# Designing a nanobody against an Imm40 family immunity protein

The target is an Imm40 family immunity protein from Bacteroidales, possibly just one domain of it: AYLQNRSFTKYHKSCPSKSETLRIAEEYYNSNIPILGGDVYFFNNGNIKPTYDNWYCNRNNSETSYEYVARSYQVACDYIKKYPDNANIFFSIVKGHIDE

The starting nanobody, numbered sequentially like the target, is: QVQLQESGGGLVQAGGSLRLSCAASGRTSSIAIVAWFRQTPGKEREFVAAITWDFEFTLYADSVKGRLTISRGNAKNTVSLQMNVLKPDDTAVYYCAAFVRSRADEFDYWGQGTQVTVSS

Predicted complex (target, then binder):
Amino acid sequence: AYLQNRSFTKYHKSCPSKSETLRIAEEYYNSNIPILGGDVYFFNNGNIKPTYDNWYCNRNNSETSYEYVARSYQVACDYIKKYPDNANIFFSIVKGHIDE
Amino acid sequence: QVQLQESGGGLVQAGGSLRLSCAASGRTSSIAIVAWFRQTPGKEREFVAAITWDFEFTLYADSVKGRLTISRGNAKNTVSLQMNVLKPDDTAVYYCAAFVRSRADEFDYWGQGTQVTVSS
Repeated sequence: AYLQNRSFTKYHKSCPSKSETLRIAEEYYNSNIPILGGDVYFFNNGNIKPTYDNWYCNRNNSETSYEYVARSYQVACDYIKKYPDNANIFFSIVKGHIDE
Repeated sequence: QVQLQESGGGLVQAGGSLRLSCAASGRTSSIAIVAWFRQTPGKEREFVAAITWDFEFTLYADSVKGRLTISRGNAKNTVSLQMNVLKPDDTAVYYCAAFVRSRADEFDYWGQGTQVTVSS
């Protein structure tokens, strides 16, 4: 297919925002870092705007830190994968601390 | 509330390099994205590059890909814009902006700008 927009050259074959965010989420999981939540933003024509779509994952009282890290990773991955595909969105995730 | 201060601007010959810095203060834990914009007189601000605060996902305008690099700075709460192979049409006031997670009234905060002038 012919490329029509230079900002989409690397983008149209995959969803780099989803792919990159999922890769980083996995790095956090492997490093025992919980994901507190994240936000979705529009990026279109050089403008950054909030969608106000977001998720959060609070630690349950009964969870060990290891259990929380694993669940927070799964919640983040589920949200990102289910979010409707859109070439003009990207994610910001918020990492937490263990032992809290 | 977030305050931003740009530095590192100046006069440089075409083909040269500059490194801009943006220092954030105030409620920096609320920052989600930092971006650079630039503006020439009589034109609207133009997006240059953005970085997500916590995990460094980056976005670039097509006009600057391969020449400009946004990254977290060496100092705490800073973002840098490395500018290489500068061209006269890169001449502009460069503004740093922070976009925050807060559900309060303000989504974005802006610095005062730093002048970059590229001579031929």

All structures and binding changes here come from computer prediction, not measurement.

## CDR2 and its neighboring loops

What does A32T/F55Y/F57I/L59V do to the starting nanobody? Predicted affinity is far lower, and no reliable binding mode emerges. Originally, the binder's Ala32 meets the target's Tyr41, while Phe55, Phe57 and Leu59 cover a largely nonpolar patch including target Ile24, Phe43 and Phe90. Shorter side chains and added hydroxyls may suit that surface poorly, but no swap can be singled out.

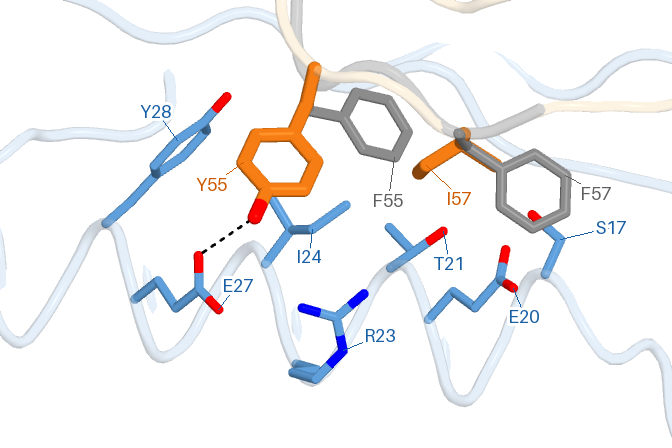
F55Y and F57I near target Ser17, Glu20, Ile24 and Tyr28, with old side chains in gray, new ones in orange and target residues in blue. In every panel, a dashed line is a polar contact in that particular model; a bond that most other predictions lack is treated as absent in the text.

How about F57P/F107M? The predicted effect is strongly negative, leaving the nanobody's placement uncertain. Binder Phe57 normally rests against target Ser17, Glu20 and Phe90, and Phe107 against the target's Tyr41 and Ile48 through Pro50. Both rings go at once, and proline may also distort CDR2.

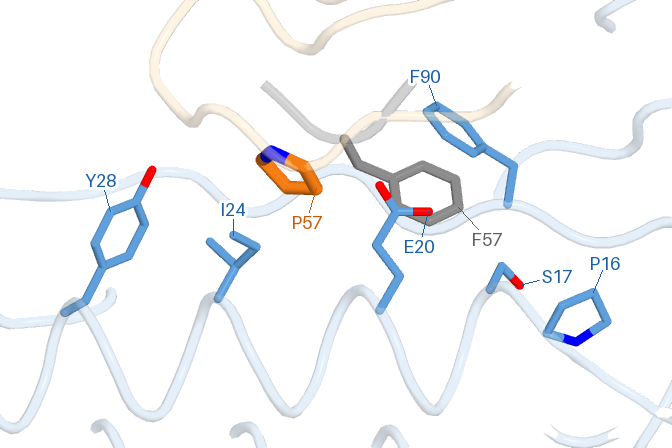
F57P near target Ser17, Glu20 and Phe90.

What happens with F55G/R101L? Predicted affinity drops sharply, with no dependable complex to inspect. Glycine removes the ring that reaches target Ile24 and Phe91 through Ile93. Leucine cannot replace the salt bridge from binder Arg101 to target Asp39, so that acid may be left without a partner.

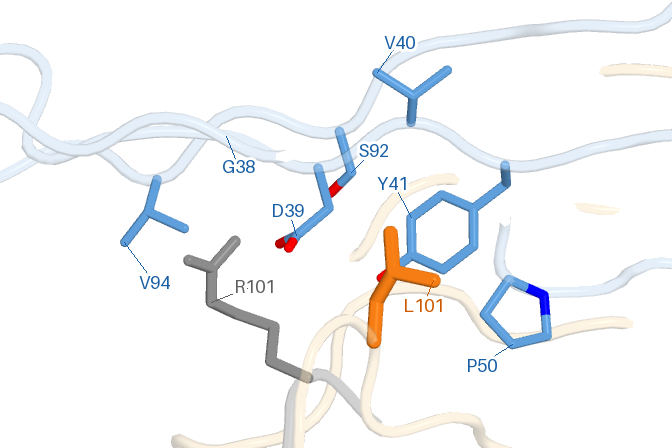
R101L near target Asp39 and Val94, with the variant overlaid on the earlier design's pose.

Is there room for A32I/A50L? Predicted affinity is lower. Binder Leu50 gains contact with target Phe43, but Ile32 only grazes the Tyr41 that alanine sat against. The nanobody shifts, and its Asp54 loses a backbone hydrogen bond to target Tyr28. The added bulk may push the partners out of register.

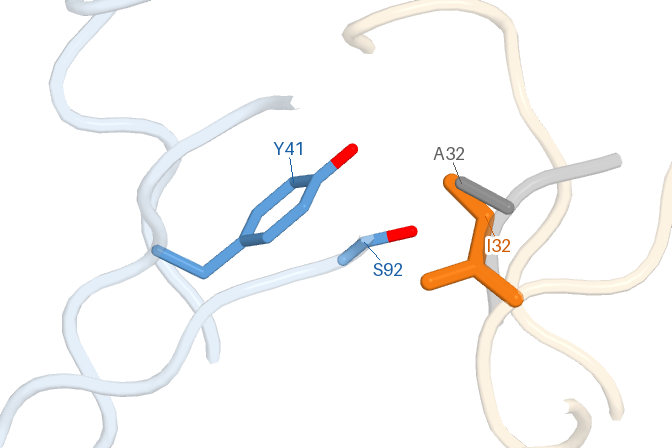
A32I beside target Tyr41 and Ser92.

## CDR3 and the target's strands

What if the design carries F99Q/R101Q? The predicted effect is heavily negative, and no convincing arrangement is found. In the parent sequence, still the original, Phe99 lies against target Ile48 and Arg101 pairs with Asp39. Polar, neutral glutamine offers neither a greasy ring nor a positive charge, and either loss could matter.

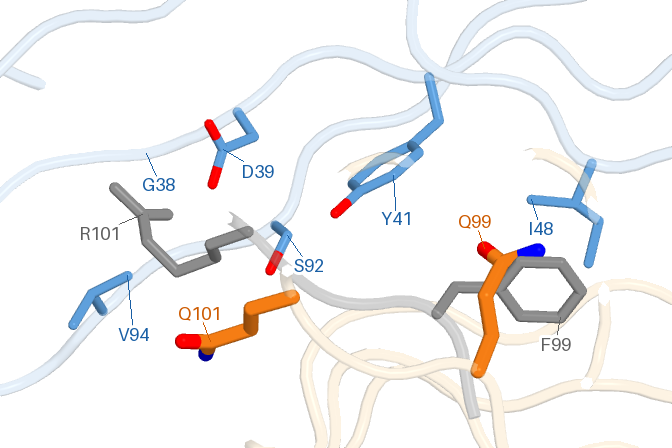
F99Q and R101Q near target Asp39, Tyr41, Ile48 and Val94.

How does A32W/T52V/R101Q/F107Y compare? It has lower predicted affinity, and the nanobody settles in a shifted position. Its Trp32 touches target Tyr41 and Ser92, Gln101 hydrogen-bonds to Ser92, and Tyr107 bonds to the Gly46 backbone. However, the salt bridge to target Asp39 disappears, and binder positions 33 and 52 both leave Phe90. The new contacts apparently do not make up for the old.

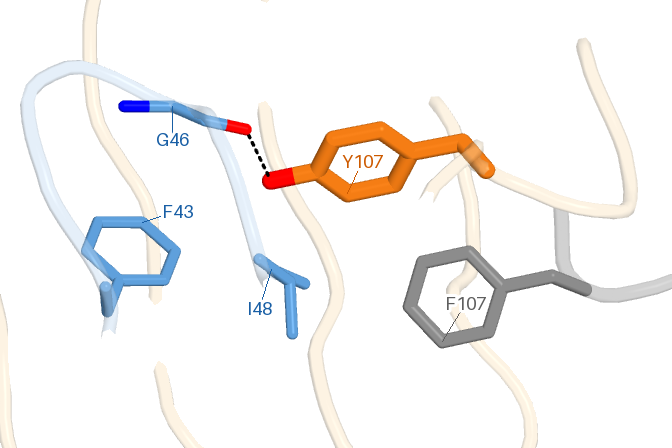
F107Y near target Phe43, Gly46 and Ile48, with the old binder overlaid on the new pose.

What comes of E56A/R103Y? Predicted affinity is far higher, and this becomes the parent sequence. Neither old side chain holds a steady contact. Now binder Ala56 nestles against target Glu20 and Ile24, while Tyr103 leans on target Tyr52 and hydrogen-bonds to the target's Asp39 and Asn54. Binder Asp54 also trades its bond to target Tyr28 for one to the Ile93 backbone. Removing an acid near Glu20 may relieve repulsion, though either swap could drive the gain.

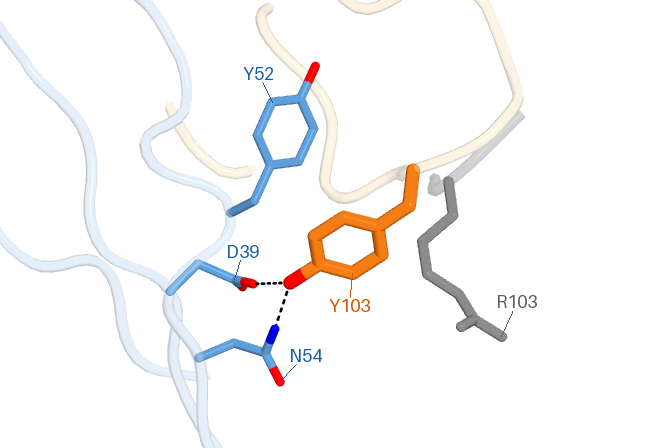
R103Y beside target Asp39, Tyr52 and Asn54.

## Around the target's Phe90 to Ile93 and Ile48

Where does W53H/D54G/L59A/F99Y lead? To much lower predicted affinity and an unresolved binding mode. Binder Trp53 only brushes target Ser92, but Asp54 holds the Ile93 backbone, Leu59 covers Phe43 and Phe90, and Phe99 meets Ile48. Glycine and alanine strip away polar and nonpolar anchors together, which could explain the result.

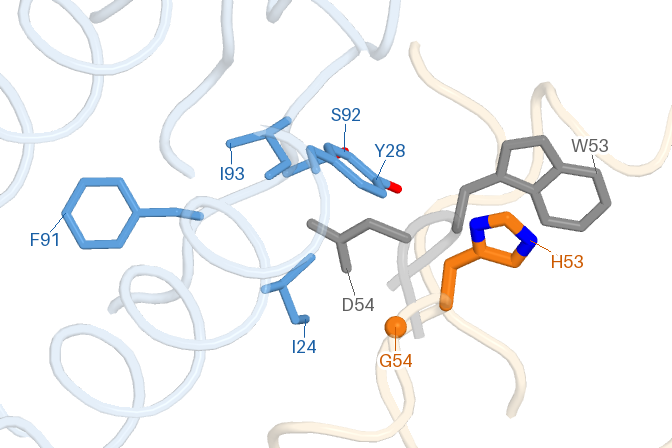
W53H and D54G near target Tyr28, Ser92 and Ile93.

And T52N/F99I? The predicted effect is strongly negative. Binder Ile99 still meets target Ile48, while Asn52 exchanges threonine's packing against Phe90 and Ser92 for a hydrogen bond to the Phe91 backbone. Elsewhere, binder Tyr103 loses its bond to target Asp39, and Phe107 leaves Tyr41. The new bond seems a poor return for the lost fit.

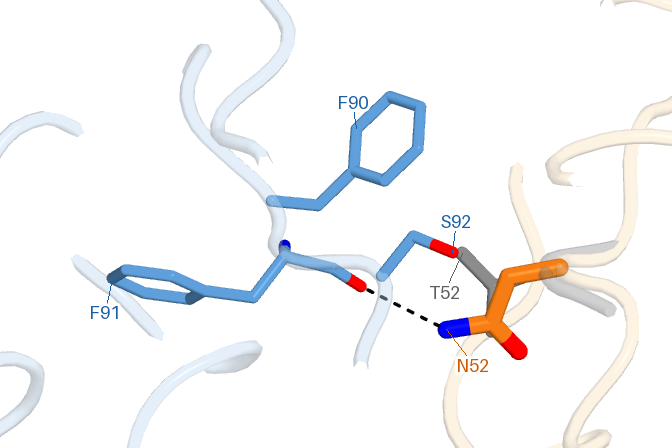
T52N beside target Phe90, Phe91 and Ser92.

What does D54E do by itself? Predicted affinity falls steeply. Aspartate hydrogen-bonds to the backbone of target Ile93, whereas glutamate only skims Tyr28, Ile93 and Lys95. The nanobody moves, and its Ala32 and Thr52 lose hold of target Ser92. Since the charge is unchanged, side-chain length is the likely issue.

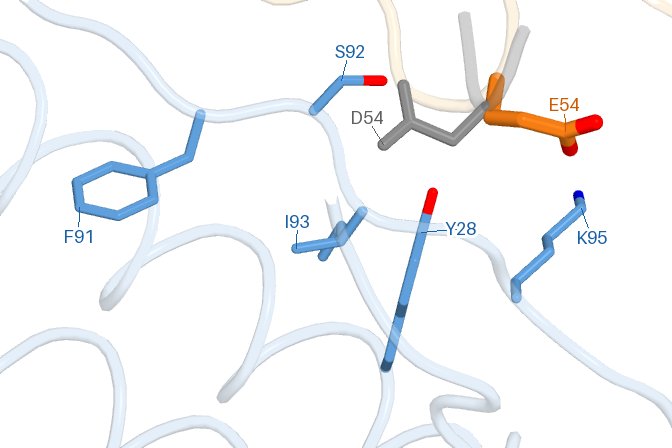
D54E near target Tyr28, Ile93 and Lys95.

How does F99M fare alone? Predicted affinity is higher, so the swap joins the parent sequence. Phenylalanine touches target Ile48, while methionine reaches both Ile48 and Tyr41, perhaps because its flexible, unbranched chain fits between them. Binder Leu59 also gains target Ile48, and Asp105 gains Pro50. Binder Tyr103 loses its hydrogen bonds, suggesting they are dispensable here.

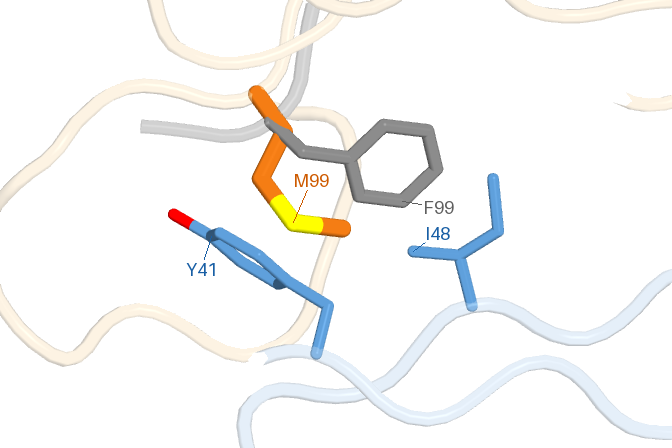
F99M beside target Tyr41 and Ile48.

## The helix contacts and the Asp39 side

What about D54E/A56D? This design has far lower predicted affinity. Binder Glu54 makes a backbone hydrogen bond to target Tyr28 in place of aspartate's bond to Ile93, and Asp56 gives up alanine's contact with Ile24. An acid near target Glu20 may be unwelcome, but D54E was already costly alone in the previous parent sequence.

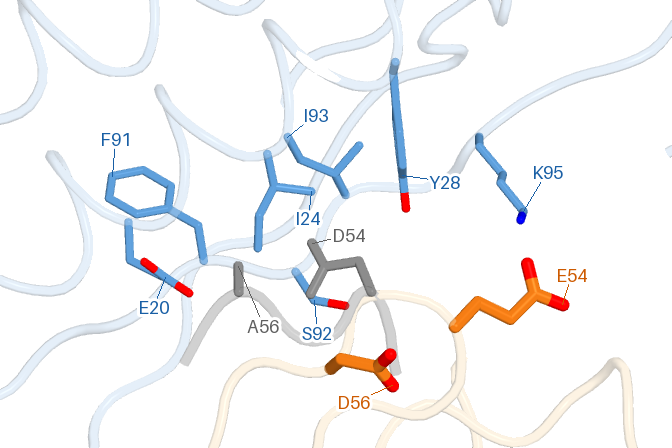
D54E and A56D near target Glu20, Ile24, Tyr28 and Ile93.

What follows from A32S/T58V/L59Y/A104L? A large negative predicted effect, with no trustworthy placement. The binder's Thr58 and Ala104 contribute little direct contact, but Ala32 sits against target Tyr41 and Leu59 spans Phe43, Ile48 and Phe90. Tyrosine might crowd that hydrophobic cluster, though the cause stays open.

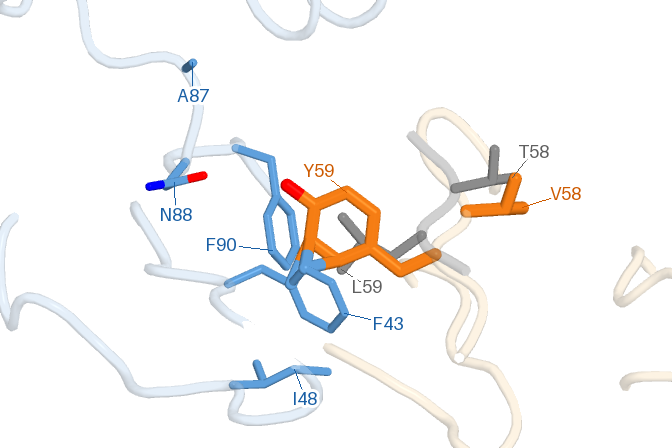
T58V and L59Y near target Phe43, Ile48 and Phe90.

How does the interface take I33F/F57M/T58R/D105L? Predicted affinity is much lower. Binder Phe33, Met57 and Leu105 keep nearly the same partners as their predecessors, and position 58 still has no steady contact. Elsewhere, binder Thr52, Met99 and Arg101 lose contacts with target Ser92, Ile48 and Ile93, respectively. These modest changes do not readily explain so large a drop.

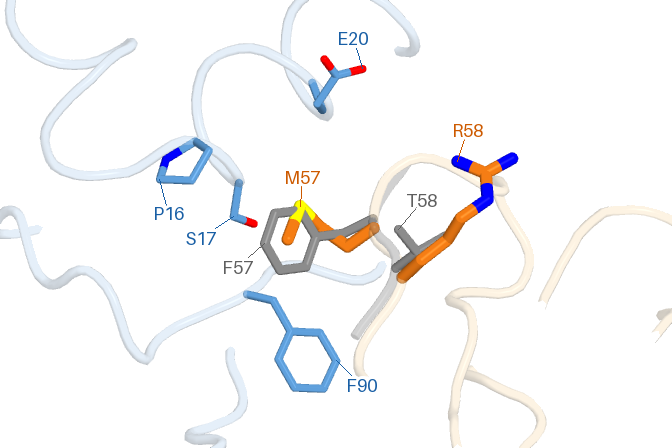
F57M and T58R near target Pro16, Ser17, Glu20 and Phe90.

What is the result of F55G/F57T/R101H/D105G? The predicted effect is positive, making this the parent sequence. Binder Phe55 by now only grazes target Ile24, so glycine sacrifices little, unlike in the earlier F55G design. Thr57 keeps target Phe90 but leaves Pro16, Ser17 and Glu20, and Gly105 largely releases Pro50. His101 replaces the salt bridge to target Asp39 with a hydrogen bond, still resting against Ser92 and Val94. With contacts mostly lost, the reason for the gain is unclear.

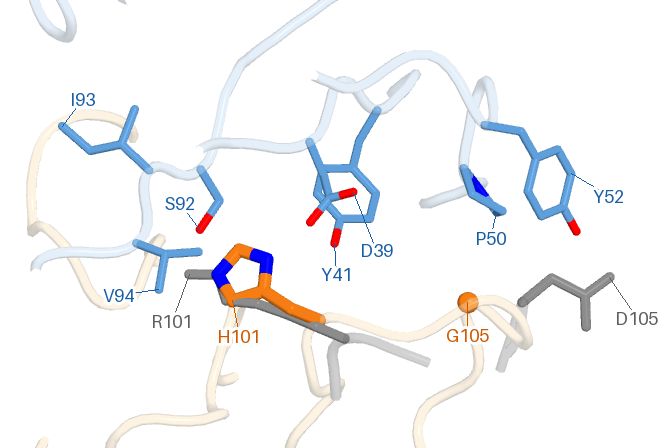
R101H and D105G near target Asp39, Pro50, Ser92 and Val94.

What does D54N/H101R bring? Predicted affinity is far lower. Binder Asn54 touches target Ile24 instead of bonding to the Ile93 backbone. Arg101 keeps target Val94 but lacks histidine's contacts with Asp39 and Ser92, so the old salt bridge does not return. Arginine served in earlier parent sequences, which casts suspicion on D54N, but the swaps are not separated.

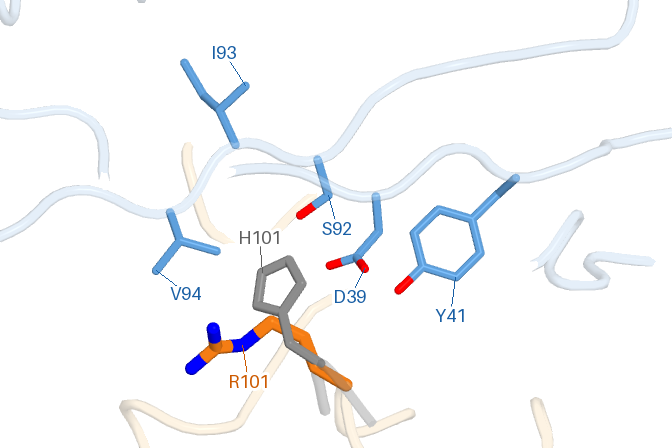
H101R near target Asp39, Ser92 and Val94.

## What this target wants from a binder

The best design carries F55G/E56A/F57T/F99M/R101H/R103Y/D105G, with a confidently modelled interface and far higher predicted affinity than the start: QVQLQESGGGLVQAGGSLRLSCAASGRTSSIAIVAWFRQTPGKEREFVAAITWDGATTLYADSVKGRLTISRGNAKNTVSLQMNVLKPDDTAVYYCAAMVHSYAGEFDYWGQGTQVTVSS

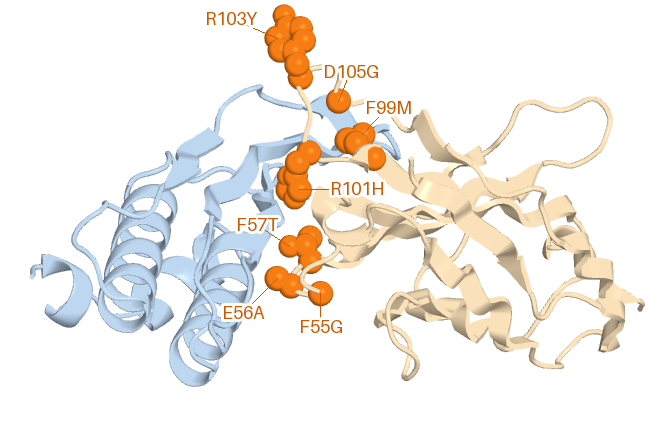
The final complex, with the target in pale blue, the binder in pale orange and side chains that differ from the start as orange spheres.

The predictions favor hydrophobic cover for the target's Tyr41, Phe43, Ile48 and Phe90, supplied by binder Ile33, Phe47, Leu59, Met99 and Phe107. Methionine at 99 outperforms phenylalanine in a direct comparison. Compact binder residues complete the fit: Ala32 bonds through its backbone to target Ser92, Thr52 and Thr57 meet Phe90, and Ala56 sits against Glu20 and Ile24.

On the polar side, they favor the binder's short Asp54 for the target's Ile93 backbone, and a hydrogen-bonding residue at 101, here histidine, facing Asp39. Binder Tyr103 arrives with the largest gain, though it has no steady contact in the final complex, and the rings at 55 and 57 prove dispensable in this setting.

The clearest thing to avoid is lengthening binder Asp54 to glutamate. Designs that enlarge Ala32, replace Thr52 or Leu59, or put an acid back at 56 also have lower predicted affinity, although those swaps are only seen alongside others.